# Antibody Fv variants against a Paenibacillaceae colicin-like immunity protein

Target sequence: MGERSPKDRLYWLLQLLKNNQINLSVFCDEFHITYDHDLEYDSLTAEEDKLFEELARTASRFSENADDHFMYPNVYTTSEEILKITSNIFNKLNIV

Starting Fv: VH: QVQLQESGPGLVKPSETLSLTCTVSGFSVNFLFWHWVRQAPGKGLEWLGVIYLSGSTTYNTPFTSRLTISVDTSKNQFSLKLSSVTAADTAVYYCARSEFRPFDHWGQGTLVTVSS VL: EIVLTQSPDFQSVTPKEKVTITCRASQSVSRDLHWYQQKPDQSPKLLIKHASELQSGIPSRFSGSGSGTDFTLTINSLEAEDAATYYCQQGKNNRYTFGQGTKLEIK

The predicted pose of the binder on its target:
């Protein structure tokens, strides 16, 4: 139908984030669920697999709640960590 | 440091509802995927269902009419209710967490016996 | 539903020997196949994730291989403590299934 493949959806979410068209928390939820829930891992190149796994893992633990970070230091992910990883992906995969 | 612990009655009468709670420590139930898995005596592992995103659920097909999994974020717990039980539902019940599909943490399991 | 079929169901094994257990999926699961060890009266323990990644804290004598439909768990030099039941598991499309199990006993 008009649905994106899981791989195309991951790229679409990256484009939305780069263009400030998606909330960071929503991006993290959608990205890691698509990666974990829907993706056929064989559809990725080795470079894509490495980059997307790192982002999905980081996004799956993203929290803007200070209590999470205080109670369990170094368990959850900050906005800064997500933005650093996604900036690297934007460059390496030439996200427009 | 992540620990999961099942709790609930060990004996349930046929036709009644089996109710279990998993208490999680060291990690928030608001993140990742939280499962119930059971094992009948002498048998293999059977996945029952998963809850994630604070309320989204997927249930194994044979259980869709009888199973409810829910989360209580204020207590950092998730729970199982299985209605209309029979002796075939006698099993050790495990709660578990998954990250990218493997189950990396498991509770110790609790035996629930269905008998009149 | 993706069915996982393990082979053998049971194996009596000698310490220090190489042991191989197989798991066949009814459809491709790519590398999304995981292995567990379960000792009597204990919960399962994750050994191998994503076909070949050794879980932290698991001895290096355990290894996994395969992709698609055919997967193998290998114990390179069996130790007495490895007597247990072993399960494979997949989670494609957020639906999870286990193989029927392989019981290893020490001769």
């Amino acid at each position: 139908m008009g649905e994106r493949s899981p791989k195309d959806r991951l790229y679409w979410l990256l484009q939305l984030l780069k263009n400030n068209q998606i909330n960071l928390s929503v991006f993290c939820d959608e990205f890691h669920i698509t990666y974990d829930h829907d993706l056929e891992y064989d559809s990725l190149t080795a470079e894509e697999d490495k980059l997307f796994e790192e982002l999905a893992r980081t996004a799956s633990r993203f929290s803007e709640n200070a209590d999470d970070h205080f109670m369990y230091p170094n368990v959850y992910t900050t906005s800064e960590e997500i933005l650093k990883i996604t900036s690297n992906i934007f460059n390496k995969l030439n996200i427009v | 440091q992540v620990q999961l612990q099942e709790s609930g009655p060990g004996l349930v009468k046929p036709s009644e509802t089996l109710s279990l709670t998993c208490t999680v420590s060291g990690f928030s139930v608001n993140f990742l995927f939280w499962h119930w898995v059971r094992q009948a005596p002498g048998k293999g592992l059977e996945w029952l269902g998963v809850i994630y995103l604070s309320g989204s659920t997927t249930y194994n097909t044979p259980f869709t009419s009888r199973l409810t999994i829910s989360v209580d974020t204020s207590k950092n717990q998730f729970s199982l209710k299985l209605s209309s039980v029979t002796a075939a539902d006698t099993a050790v019940y495990y709660c578990a967490r998954s990250e990218f599909r493997p189950f990396d943490h498991w509770g110790q399991g609790t035996l629930v016996t269905v008998s009149s | 539903e993706i069915v996982l079929t393990q082979s053998p169901d049971f194996q009596s094994v000698t310490p220090k020997e190489k042991v191989t257990i197989t798991c066949r999926a009814s459809q491709s699961v790519s590398r999304d196949l995981h292995w567990y060890q379960q000792k009597p009266d204990q919960s399962p323990k994750l050994l191998i994730k994503h076909a070949s990644e050794l879980q932290s804290g698991i001895p290096s004598r355990f290894s996994g291989s395969g992709s698609g439909t055919d997967f193998t768990l290998t114990i390179n030099s069996l130790e007495a403590e490895d007597a247990a039941t072993y399960y494979c598991q997949q989670g494609k499309n957020n639906r999870y299934t286990f193989g029927q199990g392989t019981k290893l006993e020490i001769k």

The target is a self-protective colicin-like immunity protein from Paenibacillaceae, or possibly one domain of it. The site is mostly helical. It includes an acid-rich stretch (D29, D36, D38, E40, D42, D49 and E53) interspersed with I33, Y35, H37 and Y41, a basic pair (R57 and R61), and the loop residues Y72, V75 and Y76.

Binder residues are marked VH or VL, and numbering is sequential along each chain. Each variant is compared with the parent sequence, meaning the best design up to that point. All structures and binding effects here are model predictions and may differ from what experiments would show.

## The VL loops

The first variant changes R to I at position 95 of VL, in CDR-L3. Its predicted affinity stays about level with that of the parent sequence. Neither side chain keeps a steady contact with the target, which probably explains why a charge can be traded for a branched hydrocarbon with so little effect. VL R31 gains a salt bridge to target D42, without evident benefit. The change is not kept.

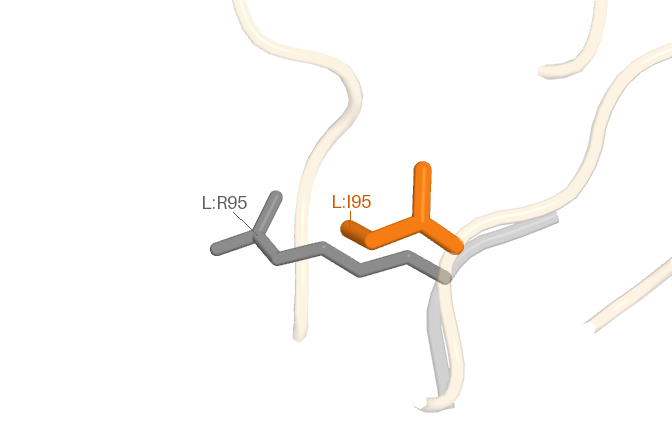
R to I at VL position 95, with the old side chain gray and the new one orange; target residues, blue in close-ups, are too distant to be drawn here. Dashes in these pictures mark polar contacts in a single prediction; a bond that most other predictions lack is treated as absent in the text.

The next change is R to D at position 31 of VL, in CDR-L1. This variant is predicted to underperform the parent sequence by a wide margin. The arginine lies against target Y41 and forms a salt bridge with target D49. The aspartate variant cannot be placed reliably on the target, so its contacts are unknown. A likely cause of the loss is that a short, negative side chain gives up the charge pairing and is repelled by this acidic surface. VL R31 stays.

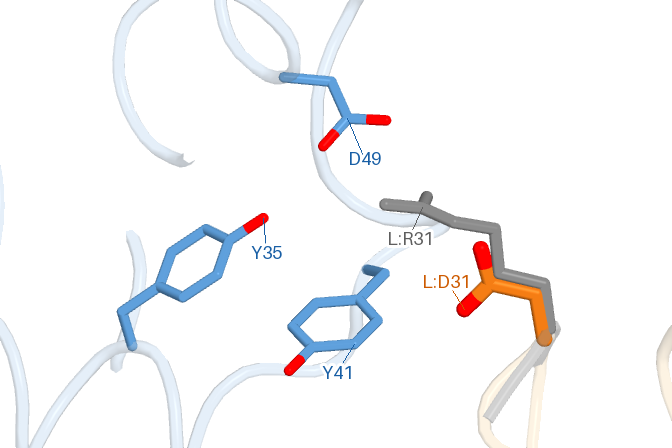
R to D at VL position 31, overlaid on the parent sequence's pose, with target Y35, Y41 and D49.

## The VH loops across the site

Relative to the parent sequence, S to R at position 54 of VH, in CDR-H2, makes the Fv a better predicted binder. The serine has no lasting contact with the target, whereas the arginine forms a salt bridge with target D29. Its length and positive charge appear to bring an unused carboxylate into the interface. A hydrogen bond from VL S30 to target E40 is lost, but the balance is favorable, and this variant becomes the parent sequence.

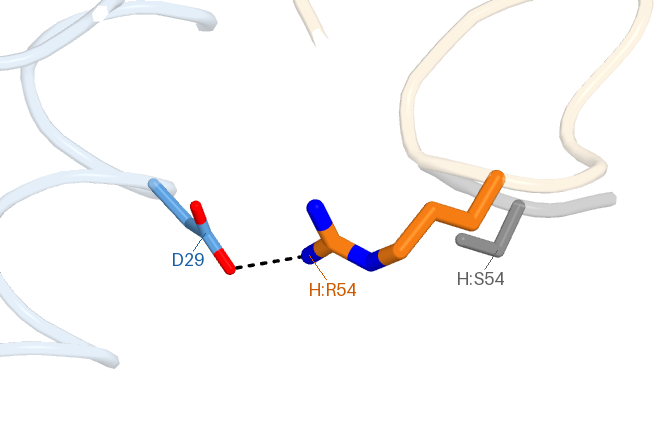
S to R at VH position 54, with target D29.

For R to Q at position 101 of VH, in CDR-H3, the prediction in brief is much worse binding. In the parent sequence, the arginine donates hydrogen bonds to the backbone of target D36 and L39 and rests against target Y41. Glutamine only grazes target D36 and H37. Although polar, it is shorter and uncharged, and seems unable to reach the same backbone carbonyls. Other contacts shift too, with losses that include the salt bridge from VH E99 to target R57. The change is dropped.

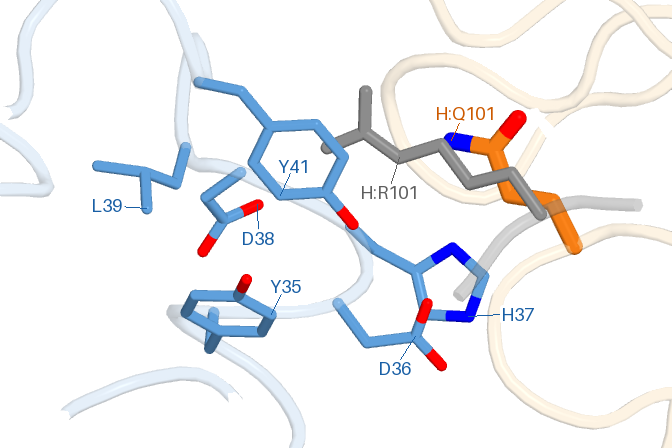
R to Q at VH position 101, with target Y35, D36, H37, D38, L39 and Y41.

Following F to N at position 27 of VH, in CDR-H1, the modelled complex shows impaired binding. The phenylalanine sits against target V75 and Y76, while asparagine leaves both and makes only marginal contact with target Y72. A small polar amide is probably a poor substitute for a ring on this nonpolar patch. VL S30 regains its hydrogen bond to target E40, but that does not make up the difference, and VH F27 is retained.

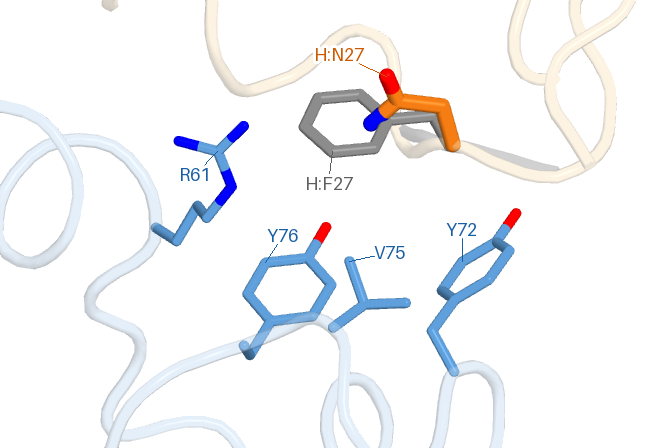
F to N at VH position 27, with target R61, Y72, V75 and Y76.

Another variant built from the parent sequence carries R to I at position 101 of VH. It is predicted to be the weaker binder by far. Isoleucine has no side-chain donor for the backbone of target D36 and L39, loses the contact with Y41, and merely brushes D36. As with glutamine, VH F33 comes away from target D36 and VH F100 from target E53. Since neither a polar nor a hydrophobic replacement serves, the arginine's reach and guanidinium group seem to matter, perhaps also in positioning its neighbors. VH R101 stays.

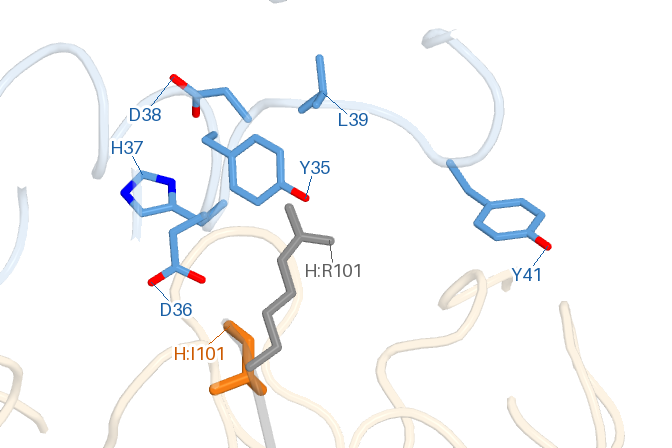
R to I at VH position 101, with target Y35, D36, H37, D38, L39 and Y41.

With E to W at position 99 of VH, in CDR-H3, predicted affinity sinks below that of the parent sequence. The glutamate forms salt bridges with target R57 and R61. Tryptophan lies against the same arginines and hydrogen-bonds to target S60, so there is room for a large ring. These contacts apparently do not repay the loss of the complementary charge, and the change is not carried forward.

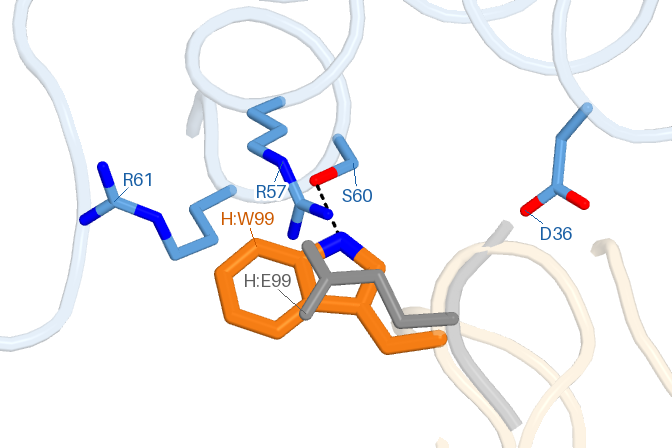
E to W at VH position 99, with target D36, R57, S60 and R61.

The variant with E to Y at position 99 of VH is computed to underperform the parent sequence. In place of the salt bridges, tyrosine makes only glancing contact with target R57, S60 and R61. Next door, VH F100 gains contact with target H32 and S60 but loses its backbone hydrogen bond to D36 and its contact with E53. The two aromatic variants sit differently, so the missing negative charge is the simplest shared explanation. VH E99 remains.

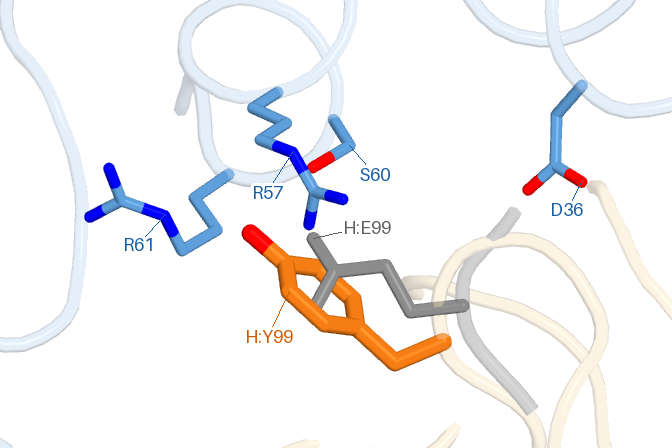
E to Y at VH position 99, with target D36, R57, S60 and R61.

## CDR-H2 and CDR-H1

Compared with the parent sequence, R to H at position 54 of VH gives a roughly equivalent predicted binder. The salt bridge to target D29 becomes a hydrogen bond to the same residue. Taken with the serine result, this suggests that reaching D29 with a polar group matters more than carrying a full positive charge. The parent sequence keeps its arginine.

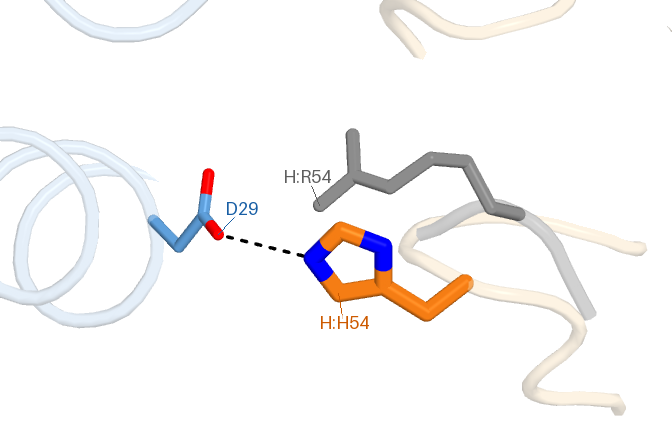
R to H at VH position 54, with target D29.

For Y to G at position 52 of VH, in CDR-H2, the predicted outcome in a word is better. The tyrosine leans on target I33, whereas glycine makes no stable contact, so the local contacts do not explain the gain. Elsewhere, VH F33 now meets target H37, VL S30 hydrogen-bonds to target E40, and VL R31 forms a salt bridge with target D42, although VL K92 loses its packing against E40. Removing the bulky ring may let the Fv settle more favorably. The change joins VH R54 in the parent sequence.

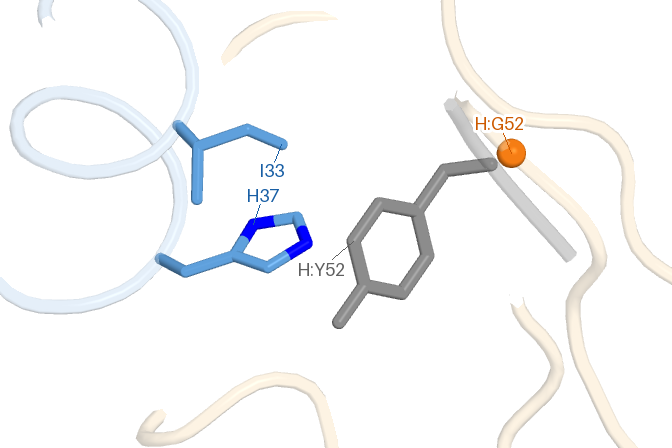
Y to G at VH position 52, with target I33 and H37.

After F to I at position 31 of VH, in CDR-H1, the complex shows improved binding in the model. The phenylalanine touches target R61, S63, D68 and Y76, and isoleucine keeps only R61 and Y76. Nearby, VH S28 comes to rest against target Y72 and Y76, and its hydrogen bond to Y76 moves from its backbone to its side chain. VH F27 loses contact with target Y76, and the bridge from VL R31 to target D42 disappears. The smaller hydrophobic residue may help by letting CDR-H1 fit the target loop more closely. This variant becomes the parent sequence.

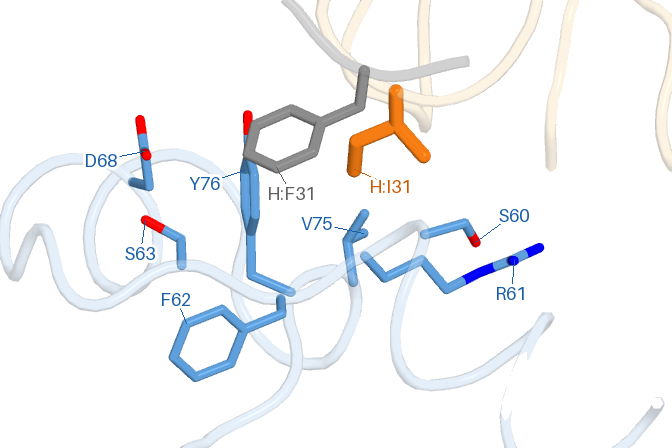
F to I at VH position 31, with target residues including R61, S63, D68 and Y76.

The next variant carries S to R at position 56 of VH, in CDR-H2. It is expected to bind neither appreciably more strongly nor more weakly than the parent sequence. Neither residue engages the target consistently. Unlike the arginine at VH position 54, this one finds no partner, which suggests that extra positive charge alone does little even against an acid-rich site. The serine stays.

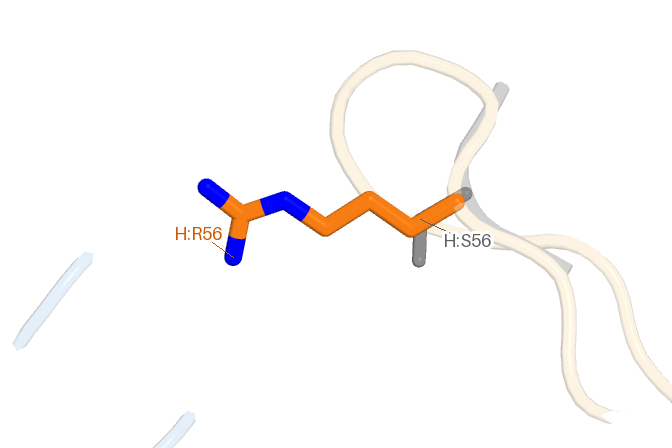
S to R at VH position 56, with no target residue near enough to be drawn.

## The surface around target R61

With I to R at position 31 of VH, computed affinity falls below that of the parent sequence. The arginine keeps contact with target Y76 and adds a hydrogen bond to the backbone of target F62, but gives up the isoleucine's contact with target R61. VH F33 also parts from target I33. A long cationic side chain is plausibly a poor neighbor for R61, and of the residues tried here, the compact nonpolar one seems to fit best. VH I31 is retained.

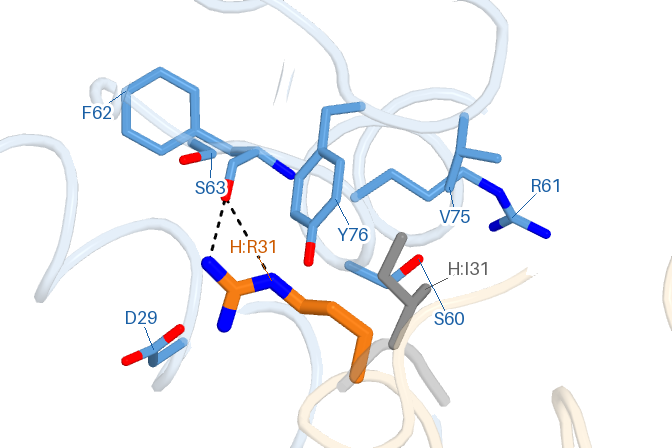
I to R at VH position 31, with target residues including R61, F62 and Y76.

The variant with F to R at position 27 of VH is predicted to trail the parent sequence. At this stage the phenylalanine lies against target R61 and V75, and arginine holds on to V75 alone. A ring can rest beside R61 without the repulsion that a second positive charge would face. Together with the asparagine result, this points to a preference for a large nonpolar side chain. The change is dropped.

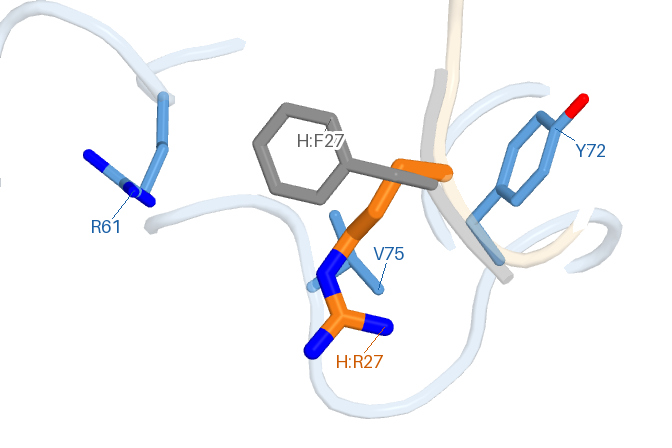
F to R at VH position 27, with target R61, Y72 and V75.

Relative to the parent sequence, E to R at position 99 of VH makes the Fv a far poorer predicted binder. The new side chain still touches target R57, but it places a positive charge beside R57 and R61, where glutamate forms salt bridges. Turning attraction into repulsion would explain why this costs more than either neutral aromatic. In all three variants at this position, VH R97 no longer sits close to the like-charged target R61, yet that relief never compensates. VH E99 stays.

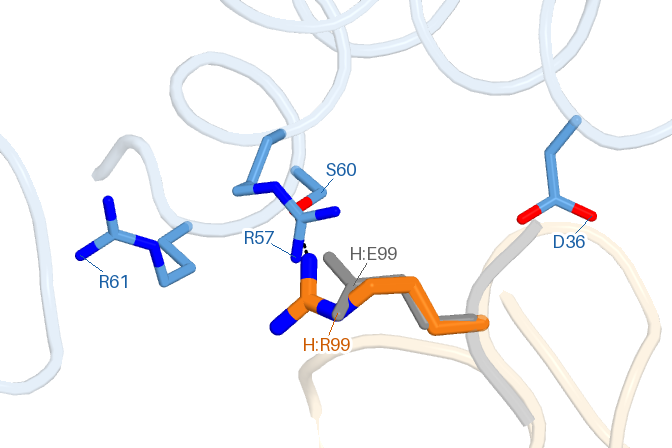
E to R at VH position 99, with target D36, R57, S60 and R61.

## The whole interface

The best design of the series carries three VH changes: F to I at position 31, Y to G at position 52 and S to R at position 54. VL is unchanged. The design is predicted to bind far better than the starting Fv, and its interface is modelled with confidence.

Final Fv: VH: QVQLQESGPGLVKPSETLSLTCTVSGFSVNILFWHWVRQAPGKGLEWLGVIGLRGSTTYNTPFTSRLTISVDTSKNQFSLKLSSVTAADTAVYYCARSEFRPFDHWGQGTLVTVSS VL: EIVLTQSPDFQSVTPKEKVTITCRASQSVSRDLHWYQQKPDQSPKLLIKHASELQSGIPSRFSGSGSGTDFTLTINSLEAEDAATYYCQQGKNNRYTFGQGTKLEIK

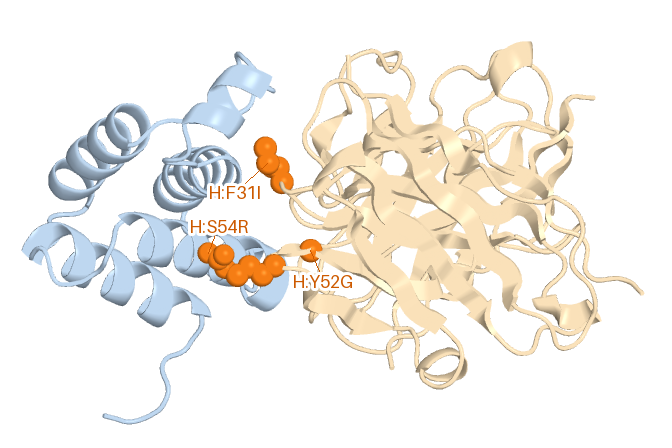
The final complex, with the target pale blue, the binder pale orange and the side chains that differ from the start as orange spheres.

The predictions favor a binder centered on CDR-H3, with a negative charge at VH position 99 facing target R57 and R61, and an arginine at VH position 101 reaching the target backbone at D36, H37 and L39. VH F100 and VH F33 supply aromatic packing around target D36, although no variant tests them. At VL position 31, arginine is strongly preferred to aspartate, even though it holds no steady contact in the final model.

Around this core, the predictions favor a large nonpolar ring at VH position 27, a compact hydrophobic residue at VH position 31, glycine over tyrosine at VH position 52, and arginine or histidine at VH position 54 to reach target D29. The changes tried at VH position 56 and VL position 95, both out of contact, make little difference. The models argue against shortening VH R101, removing or reversing the charge of VH E99, placing an acid at VL position 31, and putting polar or positive side chains in place of the hydrophobic CDR-H1 residues beside target R61.